The target was a DUF465 domain-containing protein from Pannonibacter, possibly a single domain of it. Its site was largely helical, with nonpolar residues (V10, I14, I31, L36, L39) flanking charged ones (K18, E20, R21, E22, R25, R32).

Target sequence: MHQKLVALRVRHAILDAKIEREARRPHTDTIRLTALKKLRLRLKEQITQVEREFFRKEPRGNGMVRA

The binder was an antibody Fv. Its residues are marked HC (heavy chain) or LC (light chain) and numbered sequentially along each chain; unmarked residues are the target's. All structures and binding outcomes here were computed, not measured.

Starting design: VH: EVQLQQSGAELVKPGASVKLSCTASGFTITSNEIHWVKQRPEQGLEWIGRIVLKYGDIRYDPKFQGKATITADTSSNSAYLQVSSLTSEDTAVYYCARDDFVSLFFDYWGQGTSVTVSS VL: DIQMTQTTSSLSASLGDRVTISCRASQDIGSNLNWYQQKPDGTVKLLIYYASNLHSGVPSRFSGSGSGTDYSLTISNLEQEDVATYFCQQTRGYPLTFGGGTKLEIK

Predicted structure:
């Protein structure tokens, strides 16, 4: 579960760098760039969902750690 | 099992061109990026460029613009590297490698094709 | 272009040793760094991605660390099969670039 969140965050960071690298091109392929950005959004949604599941197991201000 | 099978060694004369192949099994090249890498001892590994066939998107290191041409063929599940106007500087081992669309690491490499340019 | 430097071109060590191979980038690459192993027969395999993440099937005696411009590959408990040349690669920017390699030999 913690490893799953770490893996998702690593994939998101790699994709961020890929998007930045592709966006620097003089003539960026907007279709491909849009596809990559949609994938990044999907990863962000998955991260948020896993964070909510982890947070839900610690409701109401046990408050020690957010994952 | 994912594999990239490259074509056999080439002995070629200066001024000619050579076309190297990289055939995928266990995945389709359409859903992946195929990258090409040149290896010379004194210069190490050099990234030549890549193709993302799904989007028709080809990118080269400027040093290889005009020297290298990357193409692909979905029907044979293969990518190709053509190196033109060969000189001794083109003597190298050429690798193809896969990037699975999202990641930026080459998780699978072909075995390499040795190209020797001699008079 | 981002230049990648591996200052040690060859390294000799004994079985069971712990070795560290260094890699430096000419600018901050934000952990966008991979490590590859090239065996003497030319076979290349991914070891580490995003500076410190072990690729599937790679023995746990391999580890990666570093950030910013300075990165390291560590091999603990060196085995005969680890005889290879090790390359770092940055993926922060085009063109993608590699370090010059570090050849590891067992003495």
């Amino acid at each position: 579960m913690h490893q799953k969140l770490v893996a998702l965050r690593v994939r998101h960071a790699i994709l961020d760098a890929k998007i930045e690298r592709e966006a620097r091109r003089p003539h960026t392929d907007t279709i491909r760039l849009t596809a990559l950005k949609k994938l990044r959004l999907r990863l962000k949604e998955q991260i948020t969902q896993v964070e909510r599941e982890f947070f839900r197991k610690e409701p109401r201000g046990n408050g020690m750690v957010r994952a | 099992e994912v594999q990239l099978q490259q074509s056999g060694a080439e002995l070629v004369k200066p001024g000619a061109s050579v076309k190297l192949s990289c055939t995928a099994s266990g995945f389709t090249i359409t859903s992946n990026e195929i990258h090409w890498v040149k290896q010379r001892p004194e210069q190490g590994l050099e990234w030549i460029g890549r193709i993302v066939l799904k989007y028709g998107d080809i990118r080269y290191d400027p040093k290889f613009q005009g020297k290298a041409t990357i193409t692909a063929d979905t029907s044979s599940n293969s990518a190709y590297l053509q190196v033109s106007s060969l000189t001794s500087e083109d003597t190298a081992v050429y690798y193809c490698a896969r990037d699975d669309f999202v990641s930026l690491f080459f998780d699978y490499w072909g075995q390499g094709t040795s190209v020797t340019v001699s008079s | 272009d981002i230049q990648m430097t591996q200052t040690t071109s060859s390294l000799s060590a004994s079985l069971g040793d712990r070795v560290t191979i260094s890699c430096r980038a000419s600018q901050d690459i934000g952990s966008n760094l991979n490590w590859y192993q090239q065996k003497p027969d030319g076979t290349v395999k991914l070891l580490i991605y995003y500076a410190s993440n072990l690729h599937s099937g790679v023995p746990s005696r391999f580890s990666g660390s570093g950030s910013g411009t300075d990165y390291s590959l560590t091999i603990s408990n060196l085995e005969q099969e680890d005889v290879a040349t090790y390359f770092c690669q940055q993926t922060r920017g085009y063109p993608l670039t590699f370090g010059g390699g570090t050849k590891l030999e067992i003495k």

Each variant was compared with its parent, the best design up to that point.

## HC V52->I and LC N32->A

Together, HC V52->I and LC N32->A made predicted binding far worse. In the parent, HC V52 in CDR-H2 lay against R32, and LC N32 in CDR-L1 grazed I14 and A17. One side chain grew and the other lost its amide, but no reliable complex emerged to show which mattered.

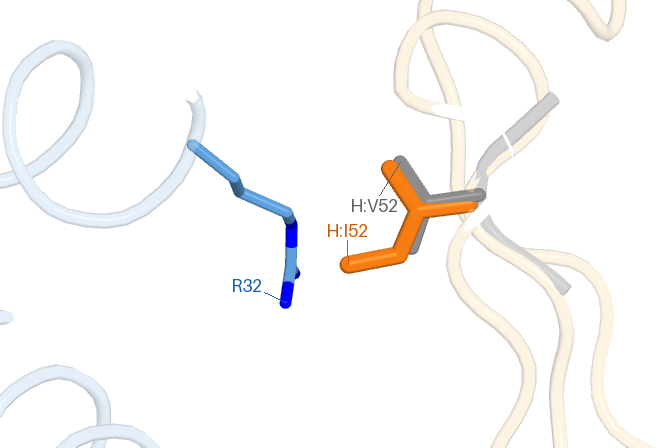
HC V52->I beside R32, overlaid on the parent complex, with the old side chain gray, the new one orange and target residues blue. Dashes in these pictures mark polar contacts in a single prediction; a bond that most other predictions lack is treated as absent in the text.

## HC E33->Q and LC Y50->V

Taken as a pair, HC E33->Q and LC Y50->V appeared to disfavor binding strongly in the prediction. HC E33 in CDR-H1 had formed salt bridges with K18 and R32, while LC Y50 in CDR-L2 covered V10, A13 and I14. Losing either the charge or the broad ring could explain why the variant found no convincing placement.

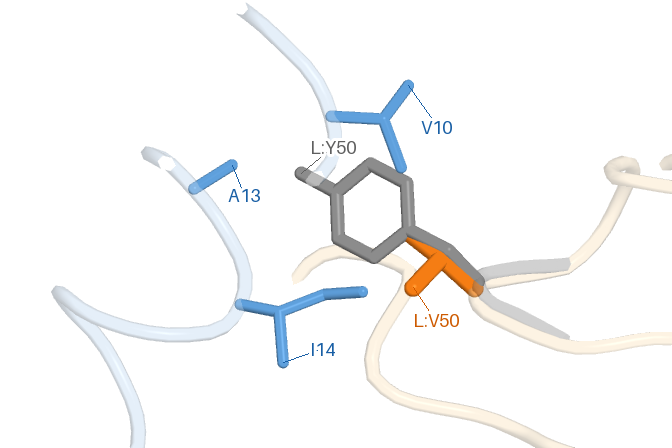
LC Y50->V near V10, A13 and I14, overlaid on the parent complex.

## HC S103->D

HC S103->D, placed in the parent, was predicted to be highly unfavorable to binding. This CDR-H3 serine had only brushed I14. No dependable complex was obtained, but a larger, charged group may have been hard to accommodate beside that nonpolar residue.

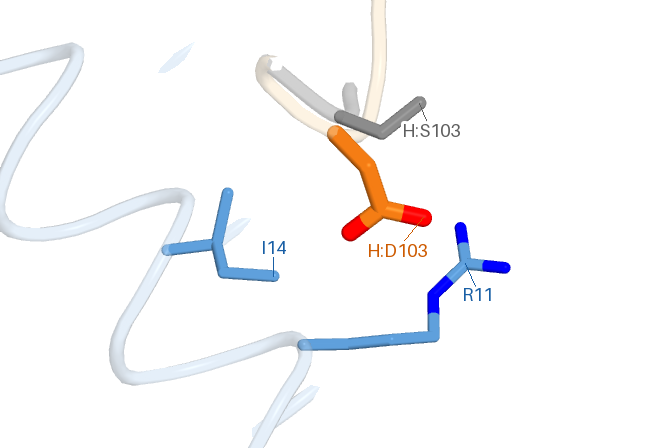
HC S103->D near R11 and I14, overlaid on the parent complex.

## HC I58->P and LC Y49->W

HC I58->P with LC Y49->W was expected to weaken binding greatly. HC I58 in CDR-H2 had made marginal contact with R25, and the framework residue LC Y49 rested on I14. Proline could have distorted the backbone, or tryptophan crowded I14; the binding mode was too uncertain to tell.

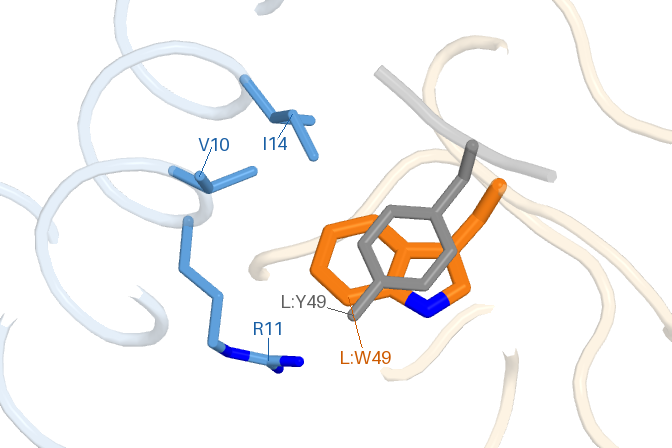
LC Y49->W near V10, R11 and I14.

## HC L104->F and LC Y94->K

HC L104->F plus LC Y94->K sharply diminished predicted affinity. HC L104 in CDR-H3 had nestled against I14 and K18. LC Y94 in CDR-L3 lay along R21 and E22, hydrogen-bonding to the latter. The variant had no credible bound structure, leaving both added bulk and the lost tyrosine as possible causes.

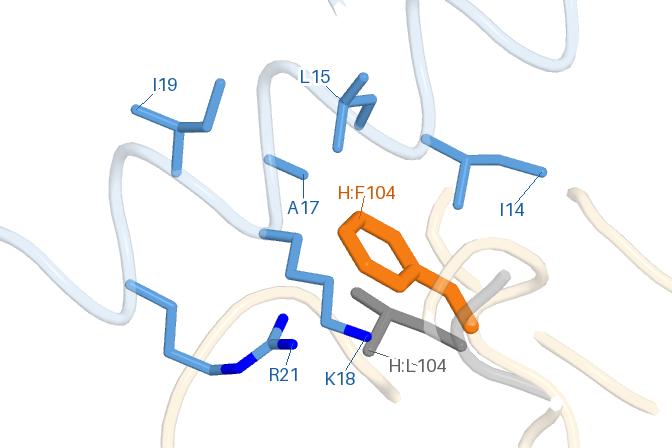
HC L104->F among I14, L15, A17, K18 and R21, overlaid on the parent complex.

## HC D57->W

Modelled binding by the HC D57->W variant trailed far behind the parent's. This CDR-H2 aspartate had paired with R25 and R32, despite lying near the acidic E22 and D29. No firm placement was found, probably because a bulky, neutral ring could not replace those salt bridges.

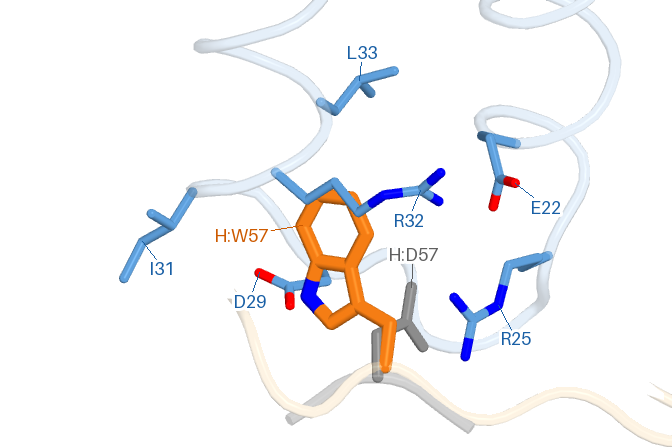
HC D57->W near E22, R25, D29 and R32, overlaid on the parent complex.

## HC N32->D and LC N32->A

Combining HC N32->D with LC N32->A made predicted binding much worse, and the complex could not be modelled reliably. HC N32 in CDR-H1 had no lasting target contact. LC N32->A had now featured in two steep declines, which cast suspicion on it, though its faint contacts with I14 and A17 offered little explanation.

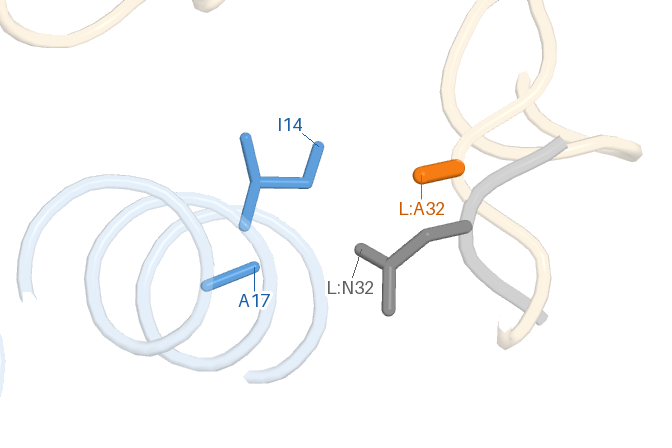
LC N32->A near I14 and A17.

## LC Y94->E

On its own, LC Y94->E strongly disfavored computed binding. The variant yielded no trustworthy complex. Glutamate might have attracted R21, but it removed the ring lying over R21 and E22 and put a negative charge where tyrosine had hydrogen-bonded to the acidic E22. Both plausibly hurt.

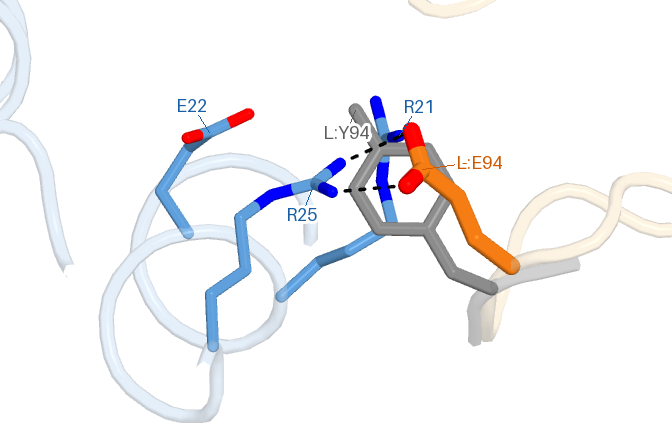
LC Y94->E near R21, E22 and R25.

## HC E33->D

In the parent, HC E33->D was very unfavorable to predicted binding. The replacement kept the charge but shortened the side chain by one carbon. With no dependable structure to inspect, the likeliest reading was that the salt bridges to K18 and R32 needed glutamate's reach.

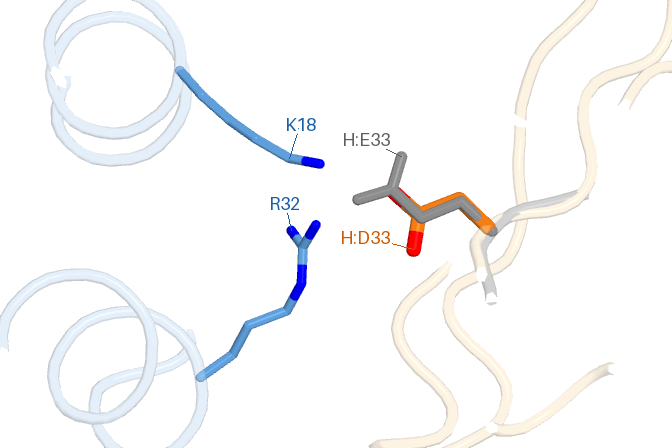
HC E33->D near K18 and R32, overlaid on the parent complex.

## HC V52->I and LC S31->K

HC V52->I with LC S31->K was expected to leave binding about unchanged, and the parent was retained. Isoleucine lay against R32 as valine had, and neither residue at LC 31 in CDR-L1 engaged the target consistently. This tolerance of HC V52->I pointed further toward LC N32->A as the first variant's problem.

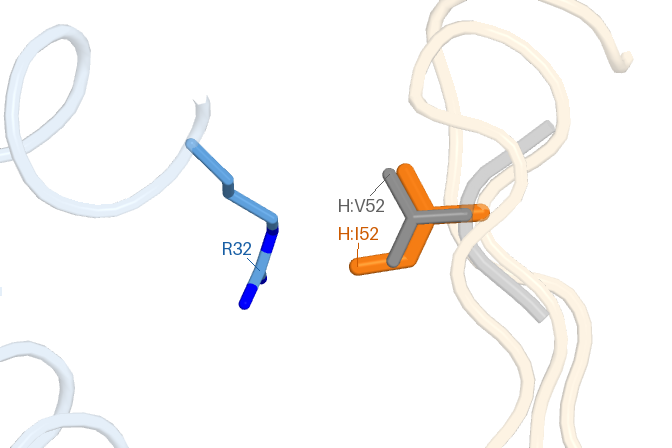
HC V52->I beside R32.

## HC D99->E and LC L96->A

HC D99->E together with LC L96->A enhanced predicted affinity, and both were carried forward. In CDR-H3, the longer glutamate preserved the salt bridge to K18. In CDR-L3, alanine gave up leucine's contact with R21. Extra reach or extra room around these basic residues may have helped, but neither replacement was tested alone.

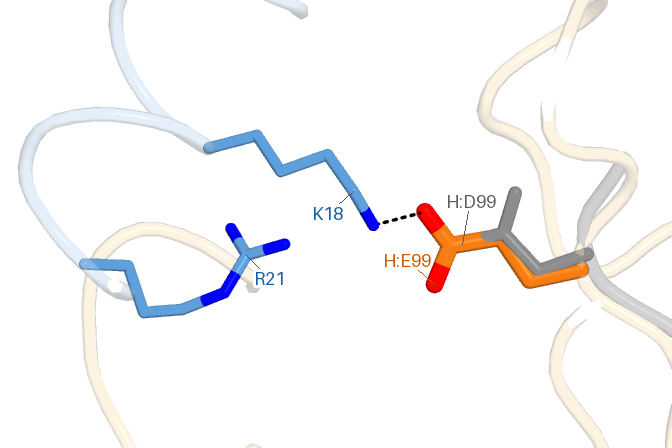
HC D99->E near K18 and R21.

## LC Y94->K

Computed binding by the LC Y94->K variant fell below that of the new parent. Lysine still lay against R21 and hydrogen-bonded to the backbone of R21 and A23, but the tyrosine's contacts with E22 were gone. Elsewhere, HC D57 lost its salt bridge to R25, and HC R59 approached the like-charged R24. Since glutamate had also fared poorly here, the neutral ring seemed more useful than either charge.

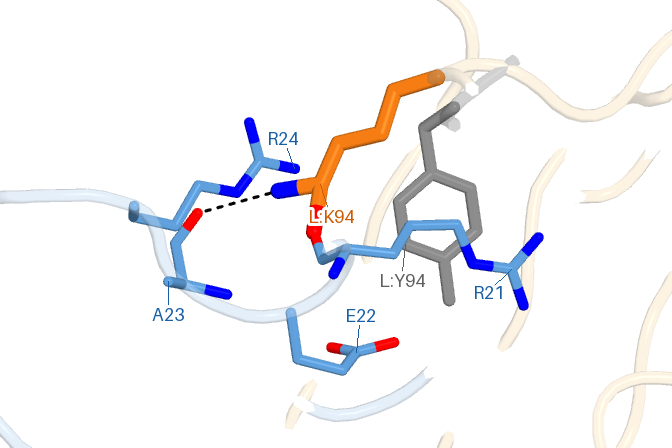
LC Y94->K near R21, E22, A23 and R24.

## HC E33->H and HC R59->Y

HC E33->H and HC R59->Y jointly made predicted binding far worse, with no settled binding mode. HC R59 in CDR-H2 had leaned on R25 despite their shared charge. Histidine removed the acid serving K18 and R32, a suspect given the earlier results at HC 33, although the tyrosine could also have contributed.

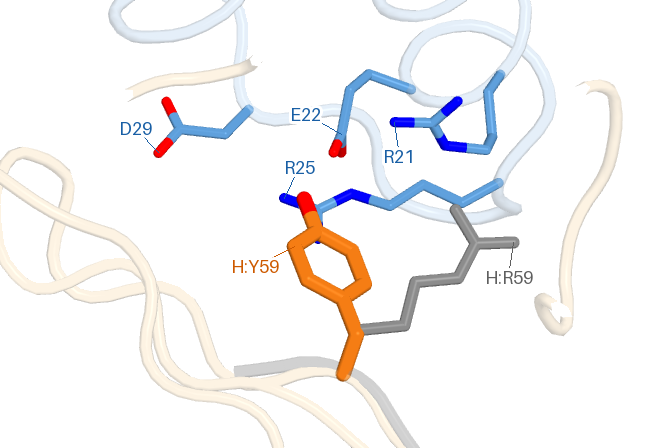
HC R59->Y near R21, E22, R25 and D29, overlaid on the parent complex.

## LC N32->W

By itself, LC N32->W heavily disfavored modelled binding and gave no reliable complex. Asparagine had only skimmed I14 and A17, so tryptophan may not have fitted. Alongside the alanine variants, this hinted that asparagine's size or polarity supported the neighboring loops.

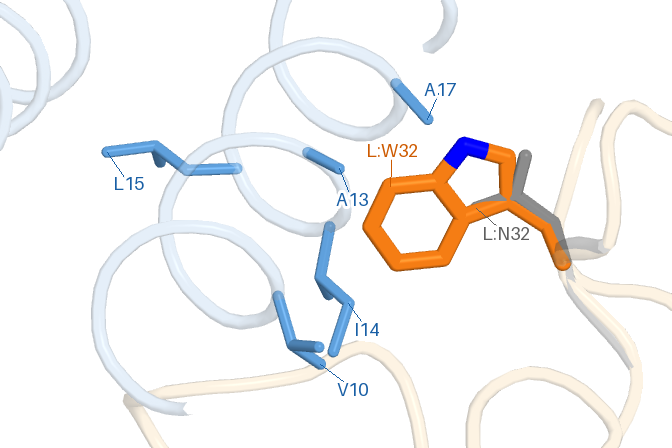
LC N32->W near A13, I14 and A17, overlaid on the parent complex.

## HC R50->A and LC Y50->E

Placed in the parent, HC R50->A and LC Y50->E were predicted to be severely unfavorable to binding. HC R50 in CDR-H2 had formed a salt bridge with E22, albeit close to R25 and R32. Alanine could not make that bridge, while glutamate brought charge to the nonpolar V10, A13 and I14. Either could account for the lack of a convincing complex.

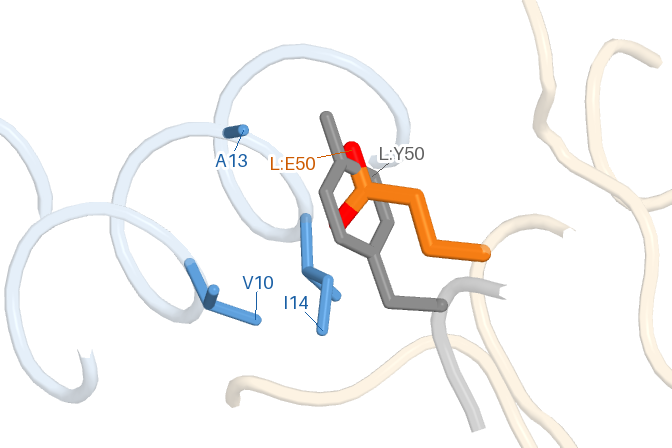
LC Y50->E near V10, A13 and I14.

## HC S103->G

HC S103->G was expected to strengthen binding and was kept. Serine had no persistent target contact in this parent, whereas glycine hydrogen-bonded to K18 through its backbone. The backbones of HC D100 and HC F101 also gained bonds to K18, and HC V102 reached L15. HC L104 lost contact with L15, and HC D57 no longer pressed against R32, though their salt bridge survived. Glycine's small size and flexibility probably let CDR-H3 close around K18, consistent with the poor result for the larger aspartate.

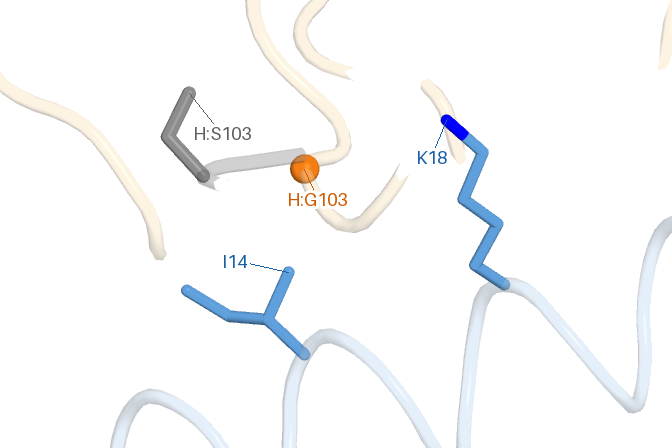
HC S103->G near I14 and K18, with the parent overlaid on the new complex.

## The overall best design

The best design carried HC D99->E, HC S103->G and LC L96->A. Its predicted binding was far better than the starting design's, with moderate confidence in the interface.

Final design: VH: EVQLQQSGAELVKPGASVKLSCTASGFTITSNEIHWVKQRPEQGLEWIGRIVLKYGDIRYDPKFQGKATITADTSSNSAYLQVSSLTSEDTAVYYCAREDFVGLFFDYWGQGTSVTVSS VL: DIQMTQTTSSLSASLGDRVTISCRASQDIGSNLNWYQQKPDGTVKLLIYYASNLHSGVPSRFSGSGSGTDYSLTISNLEQEDVATYFCQQTRGYPATFGGGTKLEIK

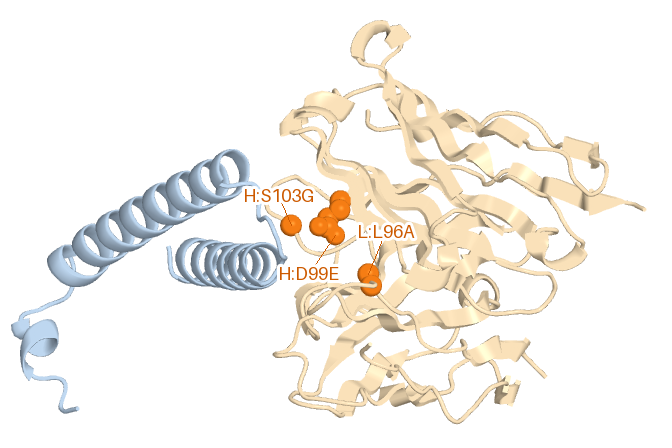
The final complex, with the target pale blue, the binder pale orange and side chains differing from the start as orange spheres.

## What the target wanted

The predictions favored surrounding K18 with acids and backbone hydrogen bonds. In the final model, glutamates at HC 33 and HC 99 paired with both K18 and R21, while glycine at HC 103 accompanied a close approach of the CDR-H3 backbone. HC E33 also reached R32, and aspartate at HC 57 bridged R25 and R32. Tyrosine was preferred at LC 94, over R21 and E22.

The nonpolar flanks were covered by LC Y49, LC Y50 and HC L104 around I14, and by HC F101 and HC V102 around L39. The evidence for keeping these, and HC R50 opposite E22, came only from contacts or paired replacements.

The predictions argued against a shorter acid at HC 33, aspartate at HC 103, either charge at LC 94, and tryptophan at HC 57 or LC 32. Asparagine remained the safest choice at LC 32, however slight its contacts looked.